The target is glutaredoxin, a member of a family of small redox proteins. Its site here spans a helix, the following turn and strand, and an acidic loop, and the binder is an antibody Fv.

Target sequence: MNTIVLYTNGGQESDRCRDLLISLNGEFLEYQLDEDFNDRQFRSEFGERAEYPQVAVGYEHIGGLKETLHYLKEEGLI

Starting Fv: VH: QVQLQQSGPRLVRPSQTLSLTCAISGDSSSISSATWSWIRQSPSRGLEWLGRTRYRYLWRNDYAVSVKSRITVNPDTSRNQFTLQLNSVTPEDTALYYCARKKPGLSSAALDYWGQGTLVTVSS VL: QSALTQPASVSGSPGQSITISCTGTSSDVRNLSYVTWYQQHPDKAPKVLLYYVIRRGSGVSSRFSGSKSGNTASLTISGLQAEDQADYHCSSLTSSRLVVFGGGTKLTVL

Structure prediction before any mutation:
Amino acid sequence: MNTIVLYTNGGQESDRCRDLLISLNGEFLEYQLDEDFNDRQFRSEFGERAEYPQVAVGYEHIGGLKETLHYLKEEGLI
Amino acid sequence: QVQLQQSGPRLVRPSQTLSLTCAISGDSSSISSATWSWIRQSPSRGLEWLGRTRYRYLWRNDYAVSVKSRITVNPDTSRNQFTLQLNSVTPEDTALYYCARKKPGLSSAALDYWGQGTLVTVSS
Amino acid sequence: QSALTQPASVSGSPGQSITISCTGTSSDVRNLSYVTWYQQHPDKAPKVLLYYVIRRGSGVSSRFSGSKSGNTASLTISGLQAEDQADYHCSSLTSSRLVVFGGGTKLTVL
Repeated sequence: MNTIVLYTNGGQESDRCRDLLISLNGEFLEYQLDEDFNDRQFRSEFGERAEYPQVAVGYEHIGGLKETLHYLKEEGLI
Repeated sequence: QVQLQQSGPRLVRPSQTLSLTCAISGDSSSISSATWSWIRQSPSRGLEWLGRTRYRYLWRNDYAVSVKSRITVNPDTSRNQFTLQLNSVTPEDTALYYCARKKPGLSSAALDYWGQGTLVTVSS
Repeated sequence: QSALTQPASVSGSPGQSITISCTGTSSDVRNLSYVTWYQQHPDKAPKVLLYYVIRRGSGVSSRFSGSKSGNTASLTISGLQAEDQADYHCSSLTSSRLVVFGGGTKLTVL
């Protein structure tokens, strides 16, 4: 399974997505706004209208919390 | 694996500066590739995190509120070490001092490698 | 006063299970997702047992498990053994990502 990468800010959706990934088996990486990247880098990677959080698996952008739940369900991880 | 070796004086007079060094060794353990903290331990206060340094485009530091006005943590890339300076010490700064590494992966706050500890006494 | 509260001591007999609590005492320490548990034997540095509340450190026995509910994280040690006699510390992050520790818990194996 490819590495799950989580990009967060200090918002509630970011916290919820983190808790979701914590509940799974396996490792994930978390990058945090203003610690590991800035907003310009985020917009460059995910688009000008992107919202926090964002999840990637390998090199694929999955999306936010809803898209991540969908992905995990389809992969049989939840 | 990573080893953290501490050094520095064990006795410091009140009002002076406490200065400790943490040297990093082992495989691929460049100081710029991780986050490095100082922690102290005393019977009255238990474990107390003091501050950290890490490289993020430039060296960045965070310090505990209780010591923020008196503390400096300095990386030294040429010697692969980092230092603690705590100014204007009082007997309340008497403690066992540790350096530690934050677990890699950016996803945790766990301190996975610790130095051996240095007992520093602040006394007249 | 620590932002995380632990009981000062707990005890148990070999083979039993015990639980150590870690309670956030301020709104600044409400996100307990970063709770880390350390075991510390006398004259030794702390060693990570659990991180992210539930995830075991490398080489850590499955006898050690964690959970959280509300403002409280818990460490449970099942099948208590003599070598489990040690101090146990929890830590977490403030909203500004500063590290805070609990007061520590001395576990006595009877």

Residues are numbered sequentially along each chain, not by an antibody scheme. All structures and binding outcomes here are predictions, with no measurements behind them. Each step mutates the parent sequence, the best design so far.

## Step 1: G105E and S33H

Heavy-chain G105E replaces a glycine that grazes target L29 and E30, and light-chain S33H replaces a serine hydrogen-bonded to target D19. In this variant, predicted recognition of the target is poorer than in the parent sequence, which is retained. No reliable pose emerges, but either larger side chain may crowd the interface.

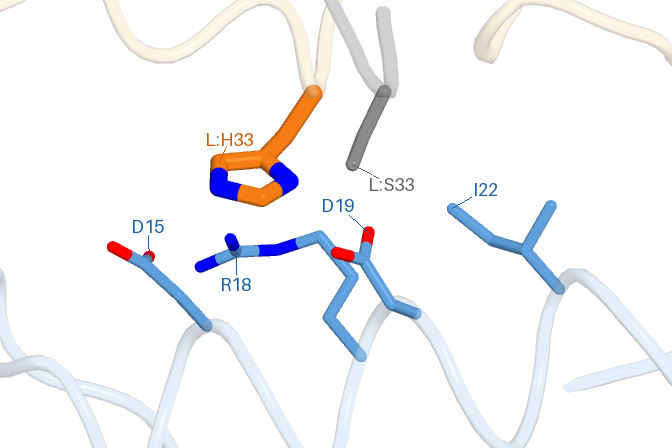
Light-chain S33H near target D15, R18, D19 and I22, with the old side chain gray, the new one orange and target residues blue. These views use one predicted model apiece and draw its polar contacts as dashes; only those that persist from model to model count as bonds in the text.

## Step 2: Y34F and I54V

Light-chain Y34F alters a tyrosine hydrogen-bonded to target R18, E30 and Q32, while light-chain I54V shortens a side chain resting on target I22. Following these mutations, the target is expected to be bound far worse, and both are dropped. The variant cannot be placed with confidence. Losing the tyrosine hydroxyl is a plausible cause, although looser packing may contribute.

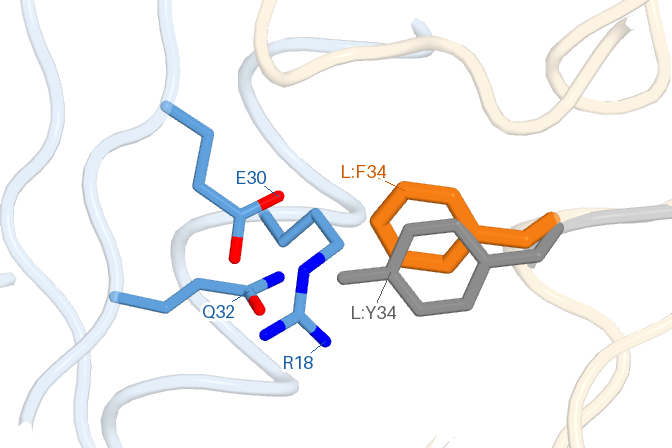
Light-chain Y34F, overlaid on the parent pose, with target R18, E30 and Q32.

## Step 3: Y57S and P104Q

Heavy-chain Y57S replaces a tyrosine hydrogen-bonded to target Q41, and heavy-chain P104Q replaces a proline with no lasting target contact. Given both, the binder is predicted to bind better, so this becomes the parent sequence. Neither new residue steadily touches the target, and the contacts do not explain the gain.

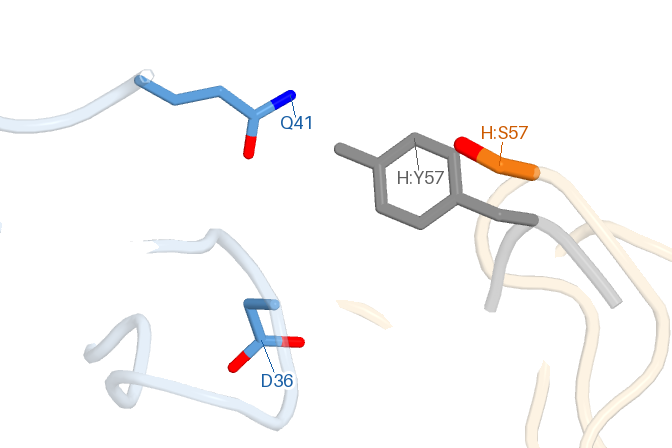
Heavy-chain Y57S with target D36 and Q41.

## Step 4: Y34Q, I54F and R55F

The light-chain Y34Q, I54F and R55F variant is built from the parent sequence. The first two revisit the contacts of step 2. Light-chain R55 hydrogen-bonds to the backbone of target L21, I22, L24 and G26, lies against I22 and F28, and forms a salt bridge with E27. The variant is the far weaker binder in the model and is discarded. Its pose is uncertain, but phenylalanine cannot donate arginine's hydrogen bonds, which may be part of the cost.

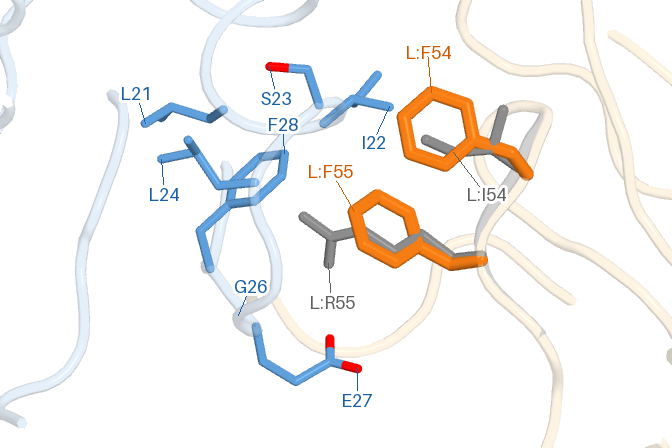
Light-chain R55F and I54F, overlaid on the parent pose, with target I22, E27 and F28.

## Step 5: S33D and Y52F

Light-chain S33D changes the partner of target D19. Light-chain Y52F alters a tyrosine that nestles against target R18, I22 and F28 and hydrogen-bonds to E30. In this variant, computed recognition is far poorer, and the parent sequence stands. Without a dependable pose, two explanations remain: the new aspartate may repel target D19, and phenylalanine lacks the hydroxyl that serves target E30.

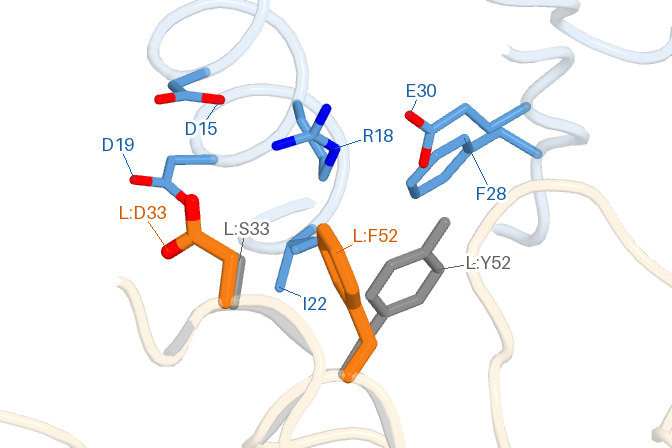
Light-chain Y52F and S33D, overlaid on the parent pose, with target D19, I22, F28 and E30.

## Step 6: L106N and S108P

Heavy-chain L106N replaces a leucine that now only brushes target L29, and heavy-chain S108P replaces a serine lacking steady contact. Following these mutations, the target is predicted to be bound better, and both are carried forward. The asparagine makes no lasting contact, and the proline just reaches target Q32. Proline may steady the CDR-H3 loop, but neither mutation is tested alone.

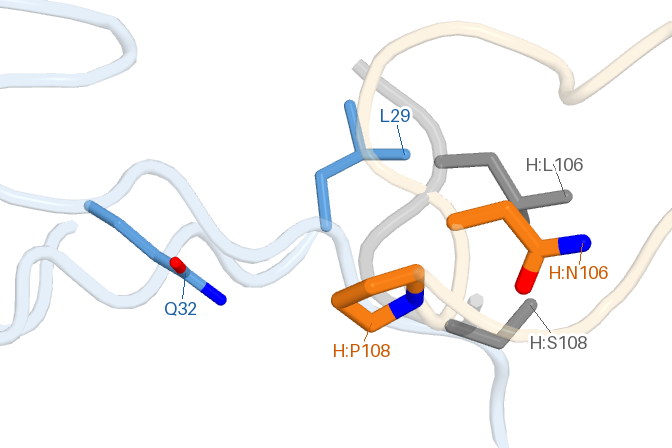
Heavy-chain L106N and S108P with target L29 and Q32.

## Step 7: P108S and R55I

Heavy-chain P108S reverts the proline beside target Q32, and light-chain R55I replaces the arginine that grips the target backbone at the helix end. Given both, the binder is expected to bind worse, so neither is kept. Isoleucine rests against target N25 and G26 without arginine's polar bonds. Target E30 gains packing from heavy-chain S107 but loses hydrogen bonds to heavy-chain G105 and light-chain Y34, suggesting that the disturbance spreads.

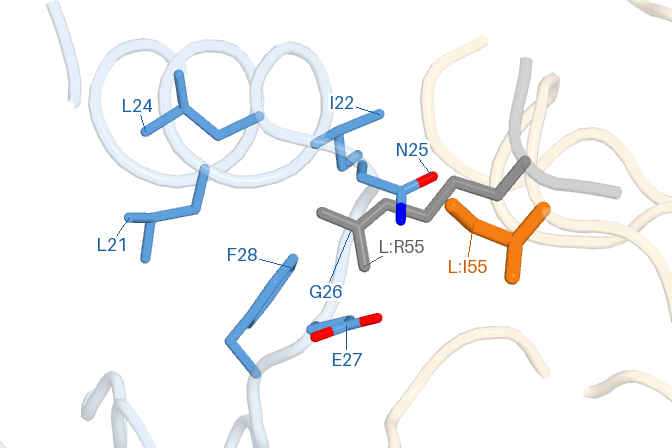
Light-chain R55I with target I22, N25, G26 and E27.

## Step 8: Y52D and R55K

The light-chain Y52D and R55K variant changes both residues that cover target I22 and F28. Toward the target, it is predicted to be much the weaker binder, and it is set aside. No trustworthy pose is found. Aspartate gives up the ring and may repel target E30, and retaining a positive charge through lysine does not rescue the pair.

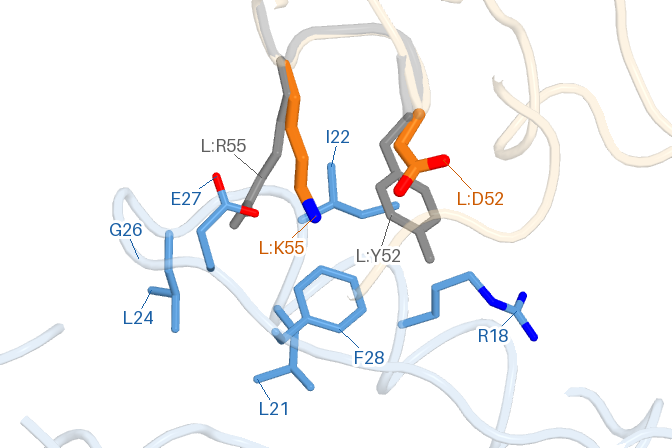
Light-chain R55K and Y52D, overlaid on the parent pose, with target R18, I22, E27 and F28.

## Step 9: D112A, N31F and S96G

Heavy-chain D112A and light-chain S96G alter residues without steady target contact, while light-chain N31F replaces an asparagine hydrogen-bonded to target D15. In this variant, predicted recognition is about equal to that of the parent sequence, which stays. None of the new residues holds the target, and light-chain S33 loses its bond to target D19. These helix hydrogen bonds may matter little, unless the other mutations compensate.

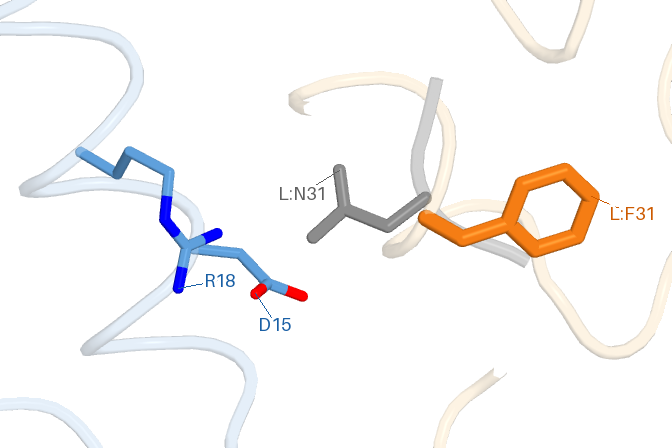
Light-chain N31F with target D15 and R18.

## Step 10: Y51H and Y52R

Light-chain Y51H changes a framework residue that skims target E27, and light-chain Y52R replaces the ring against target R18, I22 and F28. Following these mutations, the target is expected to be bound far worse, and both are rejected. The pose is unresolved, though a positive charge beside target R18 is plausibly unfavorable.

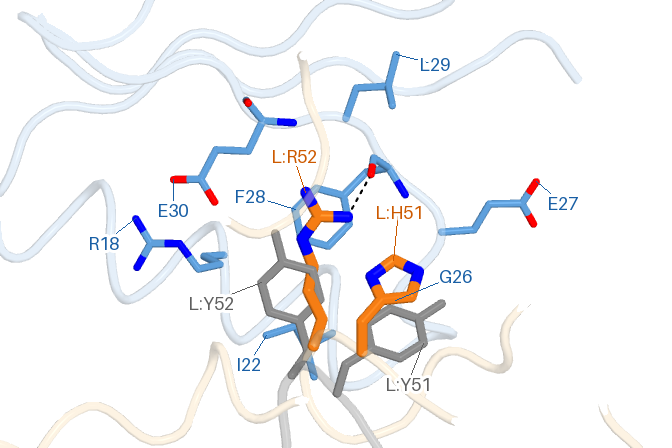
Light-chain Y52R and Y51H with target R18, E27, F28 and E30.

## Step 11: R56K and R55I

Heavy-chain R56K alters an arginine salt-bridged to target E35 and D36, and light-chain R55I again replaces the arginine at the helix end. With both, the binder is predicted to bind worse, leaving the parent sequence unchanged. Lysine keeps only the bridge to target D36, isoleucine grazes target N25 and G26, and heavy-chain R60 releases the backbone of target D34. Polar losses in both regions probably contribute.

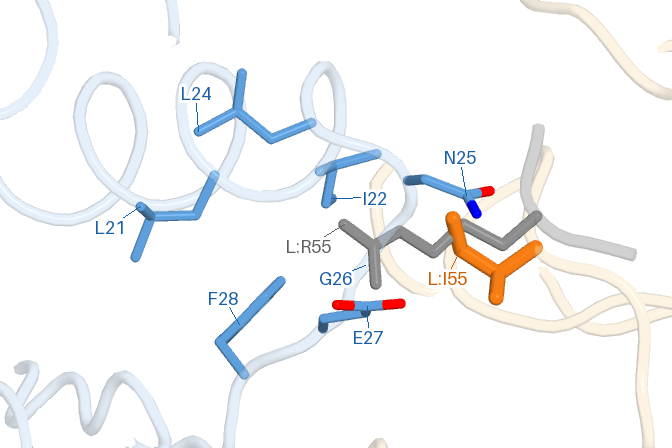
Light-chain R55I with target L24, N25, G26 and F28.

## Step 12: G105N, Y52N and R55Y

This variant is built with heavy-chain G105N, at a glycine bonded backbone to backbone with target E30, and light-chain Y52N and R55Y, at the residues covering target I22 and F28. It is computed to be the far weaker binder and is dropped. Its placement is unclear, but asparagine probably cannot match the original ring's packing, nor tyrosine the arginine's bonding.

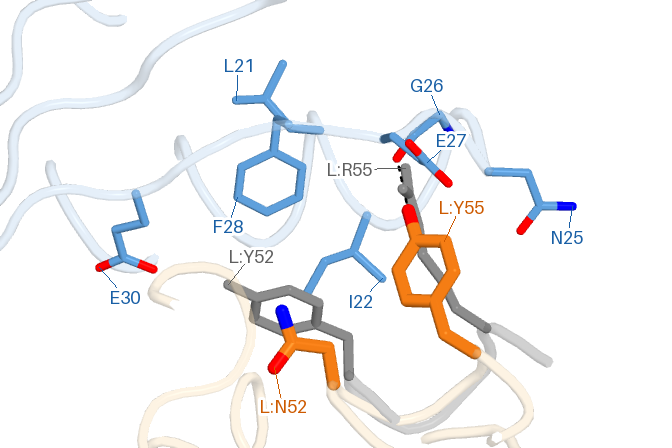
Light-chain R55Y and Y52N with target I22, F28 and E30.

## Step 13: S29V and R60K

Heavy-chain S29V changes a serine with no regular target contact, and heavy-chain R60K changes an arginine bonded to the backbone of target D34 and E35. In this variant, predicted recognition is improved, making it the parent sequence. Lysine preserves those bonds, valine makes no steady contact, and heavy-chain Q104 gains a hydrogen bond to target D36. The benefit may thus be indirect, through a shift in the loops.

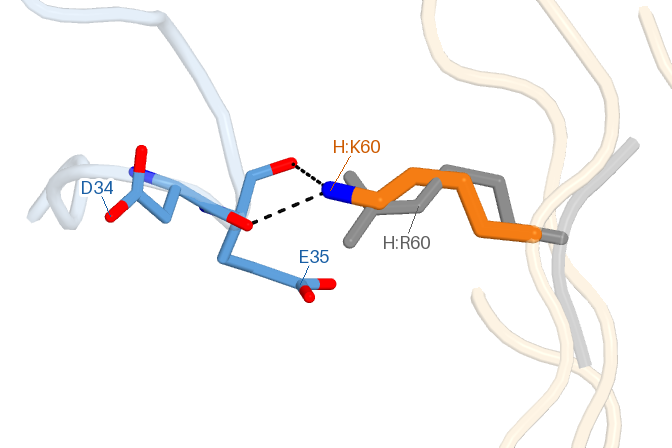
Heavy-chain R60K with target D34 and E35.

## Step 14: R54Q and R55N

Heavy-chain R54Q replaces an arginine salt-bridged to target E35, and light-chain R55N replaces the one bonded to the helix end. Following these mutations, the target is predicted to be bound far worse, so neither is adopted. Asparagine bonds instead to the backbone of target N25 and G26, and glutamine scarcely reaches target E35. That glutamate also loses its bridge to heavy-chain R56, and a new one from light-chain R97 apparently cannot offset the losses.

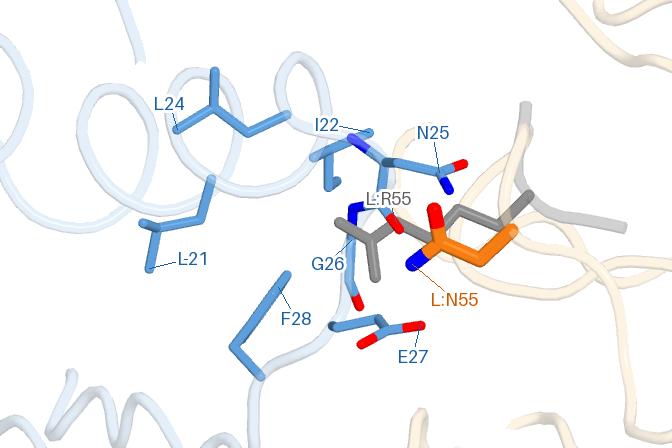
Light-chain R55N with target L21, I22, N25 and G26.

## Step 15: Y52D and R55L

Light-chain Y52D and R55L replace the tyrosine bonded to target E30 and the arginine lying along target F28. Given both, the binder is expected to bind far worse, and the parent sequence is kept. No credible pose results. As in step 8, aspartate may suit this hydrophobic patch poorly, and leucine's side chain offers no hydrogen bonds.

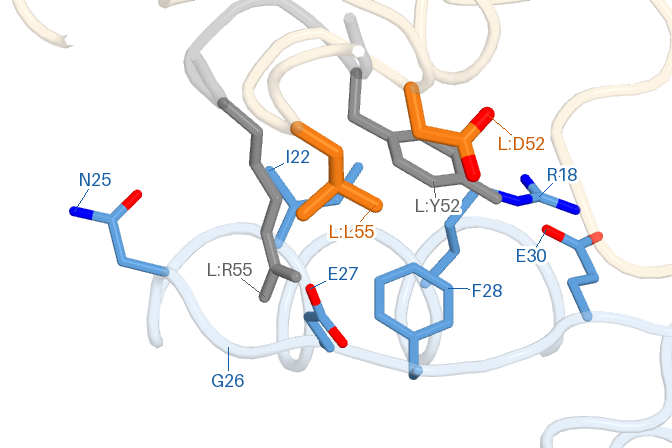
Light-chain R55L and Y52D with target R18, I22, F28 and E30.

## Step 16: N31Y and R55G

The light-chain N31Y and R55G variant changes the partner of target D15 and the arginine holding the helix end. It is modelled as the weaker binder and is not retained. Tyrosine hydrogen-bonds to target R18, D19 and the D15 backbone, while glycine only brushes target N25. Even with added packing elsewhere, the new bonds seem unable to replace the arginine's.

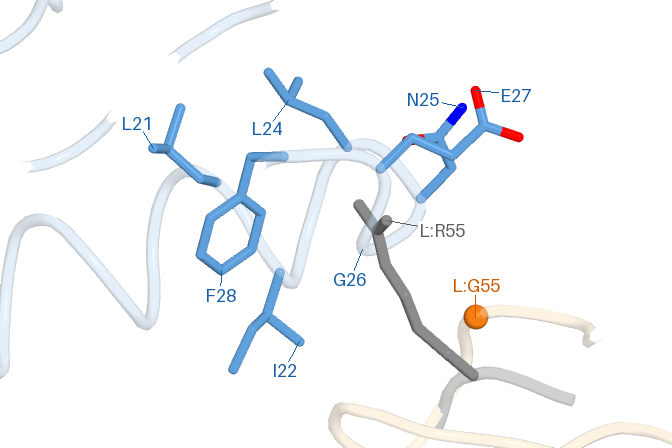
Light-chain R55G with target L21, I22, N25 and G26.

## Step 17: L58E, A110L and V99I

Heavy-chain L58E and A110L and light-chain V99I all alter residues without persistent target contact. In this variant, computed recognition is improved over the parent sequence, and all three are kept. The new residues also lack steady contacts, and heavy-chain K60 loses its bond to the backbone of target D34, so the contacts leave the gain unexplained.

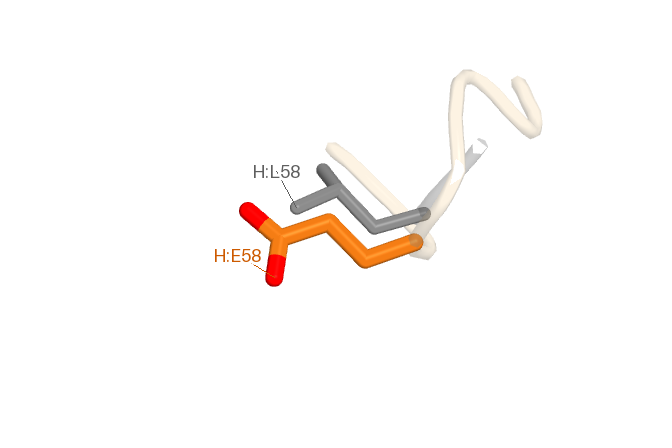
Heavy-chain L58E, with no target residue near enough to draw.

## What the target favors

The best design comes from step 17 and is predicted to bind far better than the starting Fv, with a confidently modelled interface. It carries heavy-chain S29V, Y57S, L58E, R60K, P104Q, L106N, S108P and A110L, plus light-chain V99I.

Final Fv: VH: QVQLQQSGPRLVRPSQTLSLTCAISGDSVSISSATWSWIRQSPSRGLEWLGRTRYRSEWKNDYAVSVKSRITVNPDTSRNQFTLQLNSVTPEDTALYYCARKKQGNSPALLDYWGQGTLVTVSS VL: QSALTQPASVSGSPGQSITISCTGTSSDVRNLSYVTWYQQHPDKAPKVLLYYVIRRGSGVSSRFSGSKSGNTASLTISGLQAEDQADYHCSSLTSSRLIVFGGGTKLTVL

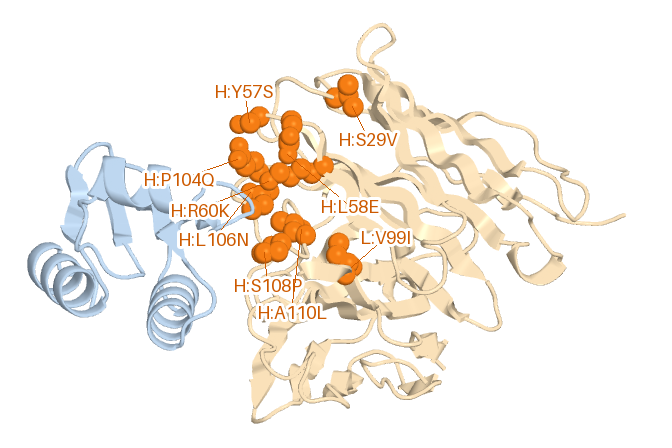
The final complex, with the target pale blue, the binder pale orange and side chains that differ from the start as orange spheres.

Because the mutations come in groups, individual roles are inferred. The predictions favor light-chain tyrosines at 34, to bond with target R18, E30 and Q32, and at 52, to cover target I22 and F28 while bonding to E30. They favor arginine at light-chain 55, whose guanidinium suits the exposed backbone carbonyls at a helix end. Every variant altering any of these residues has poorer predicted binding.

Opposite target E35 and D36, the predictions favor heavy-chain arginines at 54 and 56, supported by glutamine at 104, while heavy-chain 60 accepts lysine. Heavy-chain 105 appears best left as glycine against the target strand. They disfavor stripping the key tyrosines of their hydroxyls, placing acids beside target D19 or E30, and placing arginine against target R18. The predicted gains come from peripheral and loop changes that leave this central set of contacts intact.